Client: Which surface of the target does the binder cover?

Consultant: The target is a tRNA-specific adenosine deaminase from Clostridiaceae, and the minibinder covers a strand near its C-terminus, with neighbouring loops and helical turns. All structures and binding effects here are computed, judged from predicted interfaces rather than measured.

Client: The target sequence is: MEEVLYDNYYMEARREALLALSKDEVPVGCVVVKDGEIIGRGHNMTETAADPSAHAEVIAIREAAKALGTWRLTGATLYVTLEPCLMCASLIKKSRIGKVVIGAIEPEEGAFGSVASISLLPPRGRQIEVVWLKDEFSGDLMTSYFKKLRSRR

The starting binder, our first template, is: RELKFESGTLRSIEDTSDENFVKITVEYYKFDDEDNYEDPFRSSYVSYDGKIEDEYFDIFINNILRFLARQEGFSEEEIEKVRKFLLQ

Computed backbone of the complex, before any changes:
């Protein structure tokens, strides 16, 4: 099996996804980086927190904003293991994040091109740079998780 | 590699520094922007198995084409020209 060399920050997002899996949560992880430092990190906690908005991105962005003392995350890069849904994509845009690095496609809810494309709105102003990493490991985590969840029925 | 239009320049940059590594970055720079145009459109696709024809690449390409069509007003002929350029 060939070794794959991902960005160290992206690998921290994958570690968060594995933490979520260990807690029987949807295995999605996220880190927010600015000026060479991780200023926020999170993983899915919707079941644990009883909070439908407790997605990896939401948690990481809230932590980053607190660390900076501002809601404006200008100059930050968000690394996430799974294509953000429309809720998270909208939050990413509102937060002034300029770059998103995405591991795996989310074909049913993904809002960076799959079912919607938040980065194409509005026509002027803040364009979000998107990097697709083609991380099949993170995609397989999602597939395996939902297969396991289905088998409990 | 570059493809020029009346409205700007489309640039495609490939990095194949490793036998199984492919990185493709596409940028679009408008001609009529002010000198302080901060960010061109930019998107990247990265493959660690050297294979390109996949669902990830399709989304990457389609996002670029949709941006050019909806945000930059490219005609269907221009979009097809870009599609061919990016897929070659």
């Amino acid at each position: 099996m060939e070794e794959v060399l991902y960005d160290n920050y992206y690998m921290e997002a994958r570690r968060e996804a594995l933490l979520a899996l260990s807690k029987d949560e949807v295995p999605v992880g996220c880190v927010v980086v600015k000026d060479g430092e991780i200023i926020g990190r999170g993983h899915n906690m919707t079941e644990t927190a009883a909070d439908p908005s407790a997605h990896a991105e939401v948690i990481a962005i809230r932590e980053a904003a607190k660390a900076l003392g501002t809601w404006r995350l200008t100059g930050a890069t968000l690394y996430v293991t799974l294509e953000p849904c429309l809720m998270c994509a909208s939050l990413i845009k509102k937060s002034r994040i300029g770059k998103v690095v995405i591991g795996a496609i989310e074909p049913e809810e993904g809002a960076f091109g799959s079912v919607a494309s938040i980065s194409l709105l509005p026509p002027r102003g803040r364009q979000i740079e998107v990097v697709w990493l083609k991380d099949e490991f993170s995609g397989d985590l999602m597939t395996s998780y939902f297969k396991k969840l289905r088998s409990r029925r | 590699r570059e493809l020029k239009f009346e409205s700007g320049t489309l640039r495609s940059i490939e990095d194949t520094s490793d036998e199984n590594f492919v990185k493709i970055t596409v940028e679009y720079y408008k001609f009529d922007d002010e000198d302080n145009y901060e960010d061109p459109f930019r998107s990247s696709y990265v493959s660690y198995d050297g294979k390109i024809e996949d669902e990830y690449f399709d989304i990457f390409i389609n996002n670029i084409l949709r941006f050019l069509a909806r945000q930059e007003g490219f005609s269907e002929e221009e979009i097809e020209k870009v599609r061919k350029f990016l897929l070659q």

Is complex formation favoured or disfavoured by the binder substitutions Ser43Ile and Glu53Pro?

Consultant: Strongly disfavoured, in the prediction. Ser43, on the binder's interface strand, hydrogen-bonds to the target's Val130 backbone, which isoleucine's side chain cannot do. Glu53 makes no lasting contact, but proline could distort its loop. The variant has no reliable pose to distinguish these explanations.

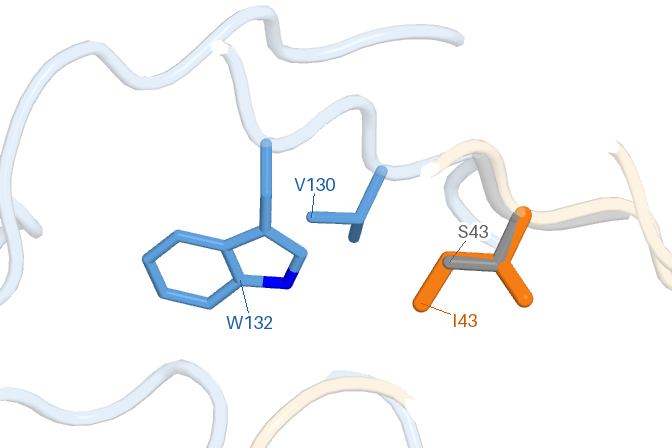
Ser43Ile laid onto the template's pose near target Val130 and Trp132, with the old side chain gray, the new orange and target residues blue. The close-ups each come from a single predicted structure, whose polar contacts are dashed; only those that persist from model to model count as bonds in the text.

Client: What happens to binding in the Ser44Asp, Tyr48Leu, Tyr56Phe variant?

Consultant: It likely drops sharply, and the binder's placement becomes uncertain. Strand residue Ser44 pairs backbones with target Val130 and Trp132 and touches Val131, where a charge may fit poorly. Loop residue Tyr48 contacts target Leu5 and Tyr6, while helix residue Tyr56 lies against target Ala104, Ile105 and Lys134. Both lose their hydroxyls.

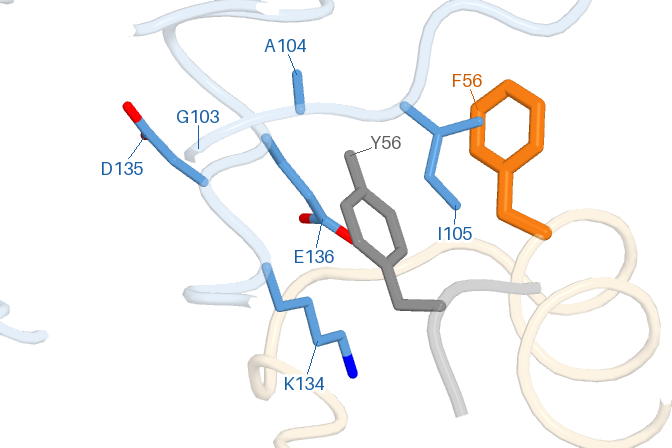
Tyr56Phe laid onto the template's pose near target Ala104, Ile105 and Lys134.

Client: Do Tyr48Lys and Asn63Glu improve binding?

Consultant: No, predicted binding is much worse, with no dependable pose. Lysine removes the ring resting on target Leu5 and Tyr6. Glutamate cannot donate the hydrogen bond that Asn63, on the binder's first helix, makes to the target's Phe112 backbone. Either could matter.

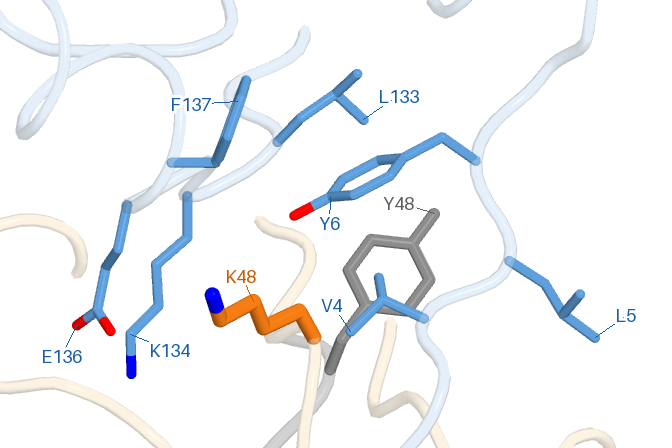
Tyr48Lys laid onto the template's pose near target Leu5 and Tyr6.

Client: Is complex formation favoured by Asp54Leu with Tyr56Asn?

Consultant: It is predicted to be heavily disfavoured. Leucine cannot keep loop residue Asp54's salt bridge to target Lys134, and asparagine offers target Ala104 and Ile105 far less surface than tyrosine. With no convincing pose, that explanation is an inference.

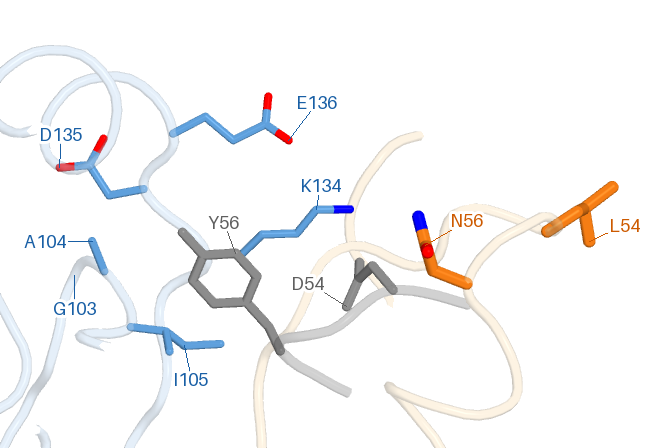
Tyr56Asn and Asp54Leu laid onto the template's pose near target Ala104, Ile105 and Lys134.

Client: What happens to binding with Phe60Trp and Phe67Met?

Consultant: It likely goes down, and the pose is uncertain. These binder helix rings rest on target Trp132 and Gln127, respectively. Tryptophan may crowd the first site, or flexible methionine may cover the second less well.

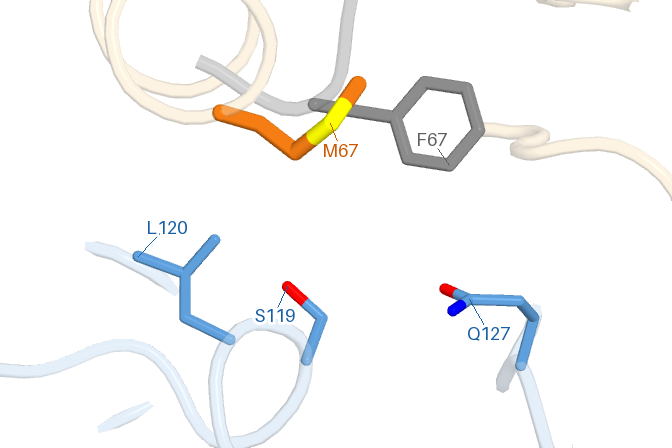
Phe67Met near target Ser119, Leu120 and Gln127.

Client: Do Ile52Lys and Arg66Lys improve binding?

Consultant: No, it is expected to be far weaker, and no trustworthy pose emerges. Helix residue Arg66 hydrogen-bonds to the target's Gly113 backbone and touches Leu120, and lysine has less reach. Loop residue Ile52 has no persistent contact, though a positive charge there might repel target Lys134.

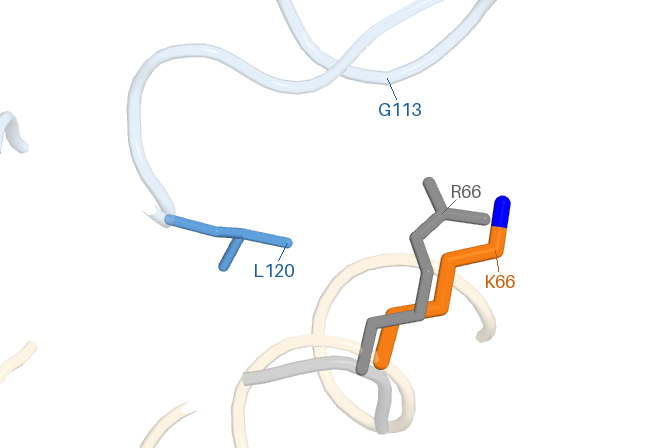
Arg66Lys laid onto the template's pose near target Gly113 and Leu120.

Client: Is complex formation favoured or disfavoured by Asp39Glu, Pro40Val and Asn63Glu?

Consultant: Favoured, in the prediction, so this becomes the template. Glu63 trades the bond to the target's Phe112 backbone for one to Ser117, whose hydroxyl suits a carboxylate, and lies against Phe112 and Gly113. On the binder strand, position 39 still makes no regular contact, Val40 grazes target Gln127, and Phe41 now rests on it. The credit cannot be divided, but Asn63Glu's earlier loss evidently depended on its context.

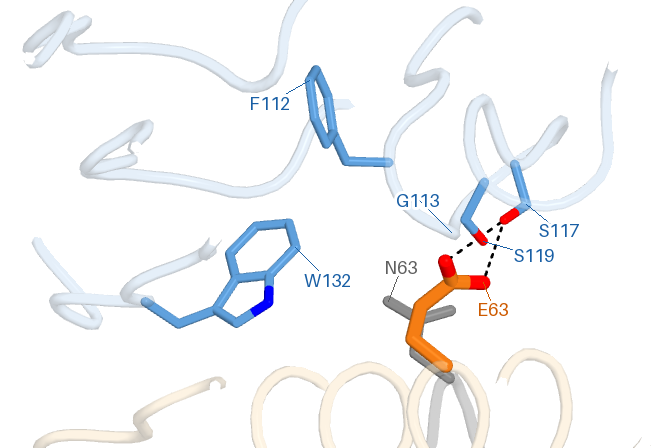
Asn63Glu near target Phe112, Gly113 and Ser117.

Client: What happens to binding in the Arg42Tyr, Ser44Leu variant?

Consultant: It likely falls steeply, leaving no reliable pose. Tyrosine removes strand residue Arg42's salt bridge with target Glu129. Leucine can still pair through its backbone, but may be too bulky against target Val131.

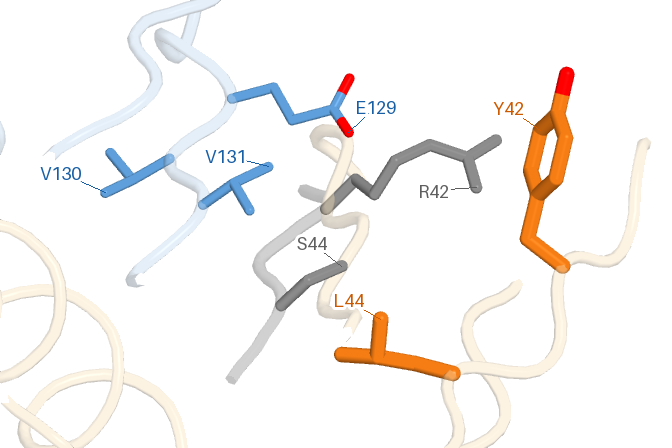
Arg42Tyr and Ser44Leu laid onto the template's pose near target Glu129, Val130 and Val131.

Client: Do Tyr45Leu and Arg66Lys improve binding?

Consultant: Yes, by prediction, and both join the template. On the binder strand, Tyr45 only brushes target Trp132 and Lys134, whereas compact, nonpolar leucine settles against both. Lys66 keeps touching target Leu120 and bonds to Ser117 instead of Gly113. Binder Tyr56 gains a hydrogen bond to the target's Ile105 backbone, though several contacts with Lys134 disappear. Arg66Lys is therefore acceptable here, with a different partner and template.

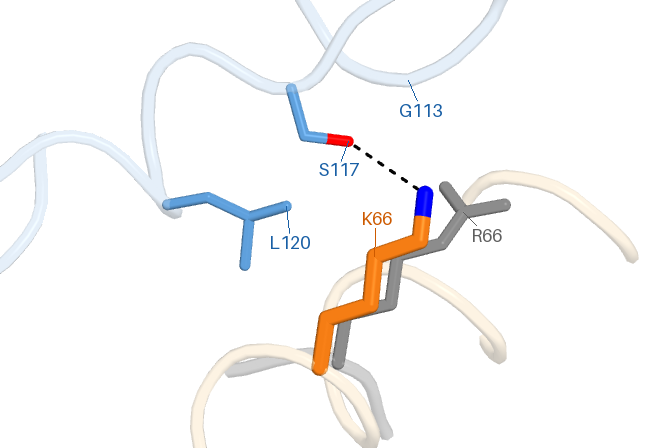
Arg66Lys near target Gly113, Ser117 and Leu120.

Client: Is complex formation favoured by Phe41Gln, Leu45Tyr and Lys66Ile?

Consultant: It is computed to be strongly disfavoured. Gln41 hardly reaches target Gln127, and Tyr45 again only skims target Trp132 and Lys134. Ile66 still touches target Leu120 but cannot bond to Ser117. Binder Ser43 and Tyr56 also lose their bonds to the target backbone, and contacts regained elsewhere apparently do not compensate.

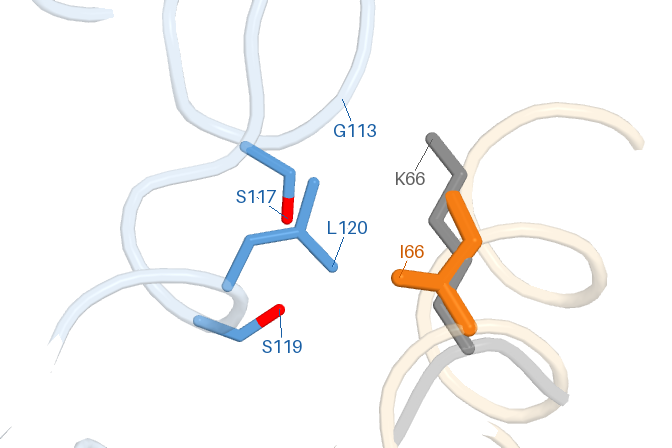
Lys66Ile near target Ser117 and Leu120.

Client: What happens to binding with Arg42Asn and Leu45His?

Consultant: It likely goes far down, with the binder's position unresolved. Asparagine cannot form a salt bridge with target Glu129, and histidine puts a polar ring where leucine fits against target Trp132 and Lys134.

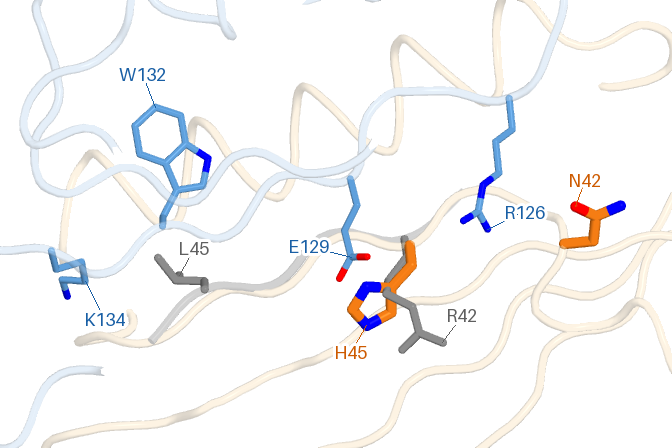
Arg42Asn and Leu45His laid onto the template's pose near target Glu129, Trp132 and Lys134.

Client: Do Glu34Asp, Ile52Asp and Phe85Leu improve binding?

Consultant: No, predicted binding is worse. Loop position 34 and second-helix position 85 have no consistent target contact before or after, and position 52 loses only a faint touch on target Lys134. Binder Lys51 and Lys66 lose hydrogen bonds to target Lys134 and Ser117, but the substituted residues' contacts do not explain why.

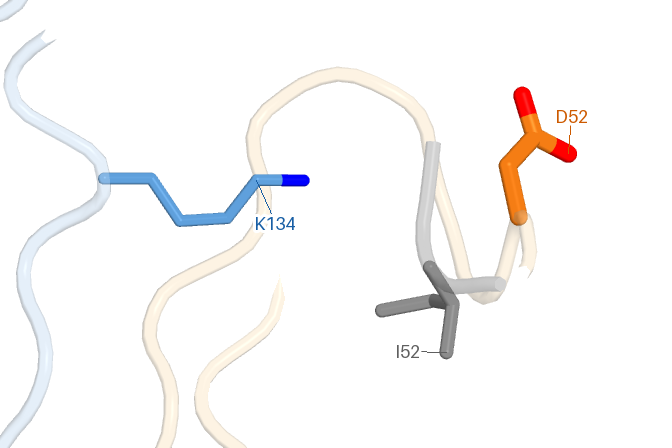
Ile52Asp near target Lys134.

Client: Is complex formation favoured or disfavoured by Glu39Thr with Phe41Lys?

Consultant: Strongly disfavoured, as modelled, with no credible pose. Glu39 has no stable contact to lose, so suspicion falls on replacing Phe41's flat ring, which lies on target Gln127, with a flexible, charged chain. That remains an inference.

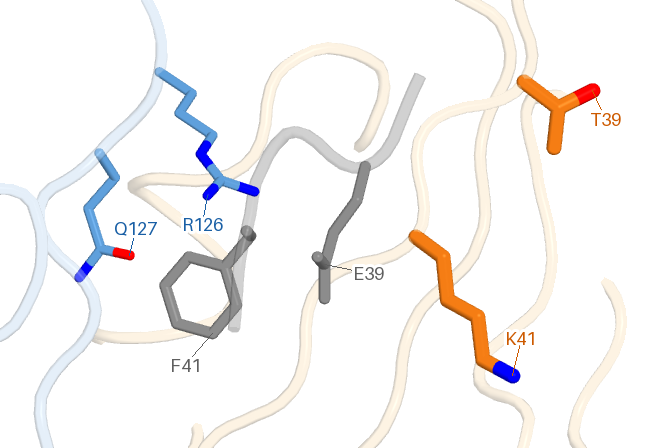
Phe41Lys and Glu39Thr laid onto the template's pose near target Arg126 and Gln127.

Client: What happens to binding in the Phe41Val, Arg42Gln, Arg70Glu variant?

Consultant: It likely drops a long way. Val41 scarcely meets target Gln127, and Gln42 touches target Glu129 without the salt bridge. Helix residue Glu70 keeps arginine's contact with target Leu120 and adds a salt bridge to Arg124. That gain seems outweighed by losses along the binder strand, including Ser43's bond to target Val130.

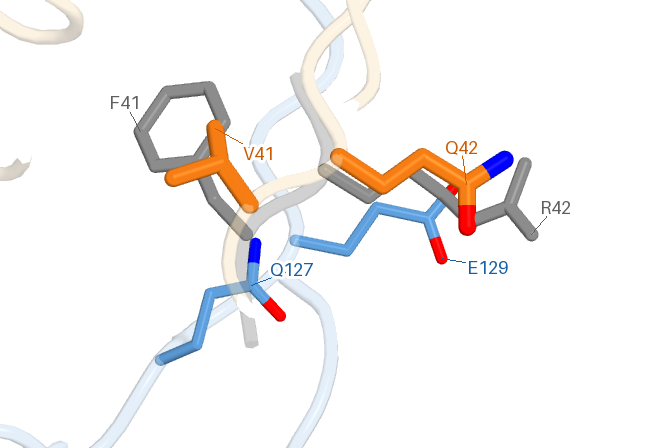
Arg42Gln and Phe41Val near target Gln127 and Glu129.

Client: Do Thr9Ile and Arg70Ile improve binding?

Consultant: Yes, predicted binding improves, and this is the new template. Position 9, on the binder's second strand, stays off the interface. Ile70 touches target Leu120 just as arginine does, so the contacts alone do not explain the gain. Plausibly, a nonpolar side chain suits leucine better and removes a positive charge near target Arg124.

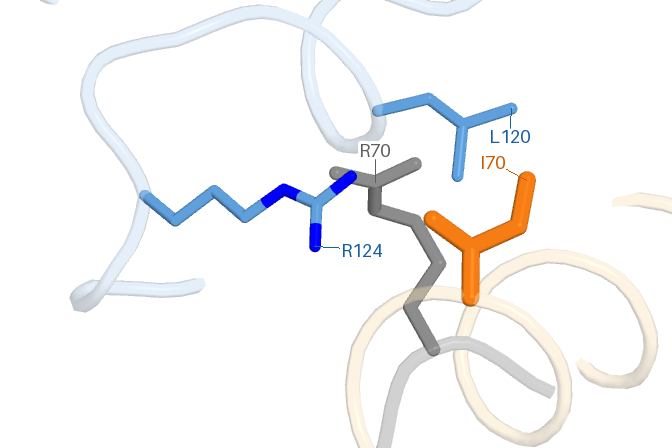
Arg70Ile near target Leu120 and Arg124.

Client: Is complex formation favoured or disfavoured by Ser43Ile with Ile52Asp?

Consultant: Neither; the prediction is about the same, so the template stays. Ile43 exchanges serine's hydrogen bond for nonpolar contact with target Val130 and Trp132, while binder Val40 and Arg42 gain backbone pairing with target Gln127 and Val130. Position 52 grazes target Lys134 either way. Ser43Ile's earlier loss may thus reflect Glu53Pro or the older template.

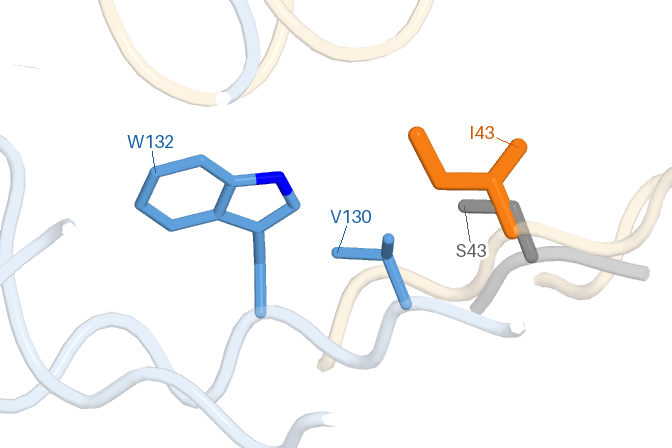
Ser43Ile near target Val130 and Trp132.

Client: Which design is best overall?

Consultant: The one carrying Thr9Ile, Asp39Glu, Pro40Val, Tyr45Leu, Asn63Glu, Arg66Lys and Arg70Ile. It has a confidently modelled interface and is predicted to bind far better than the start.

Its sequence is: RELKFESGILRSIEDTSDENFVKITVEYYKFDDEDNYEEVFRSSLVSYDGKIEDEYFDIFINEILKFLAIQEGFSEEEIEKVRKFLLQ

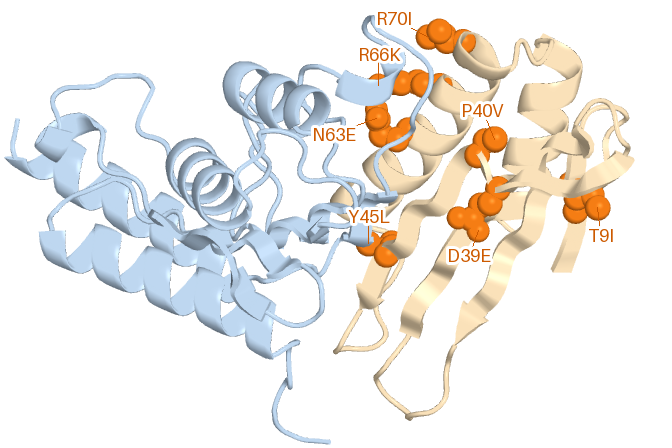
The final complex, with the target pale blue, the binder pale orange and side chains that differ from the start as orange spheres.

Client: What does this target want from a binder?

Consultant: The predictions favour a strand that pairs with target Val130 and Trp132 through binder positions 44 and 46. Along it, they prefer an aromatic ring at 41 for target Gln127, arginine at 42 for Glu129, small serine at 44, and leucine at 45 for Trp132 and Lys134. Position 43 can take serine or, in the right context, isoleucine.

Beyond the strand, they favour binder Tyr48 against target Tyr6, Asp54 beside target Lys134, and Tyr56 over target Ala104 and Ile105. The binder helix does best with Glu63 and Lys66 bonding to target Ser117, phenylalanine retained at 60 and 67, and nonpolar Ile70 on target Leu120.

The changes to avoid are removing the rings at binder 41, 48 or 56, neutralising 42, adding bulk or charge at 44, and putting a polar ring at 45. Since every variant combines substitutions, each single-position preference remains an inference.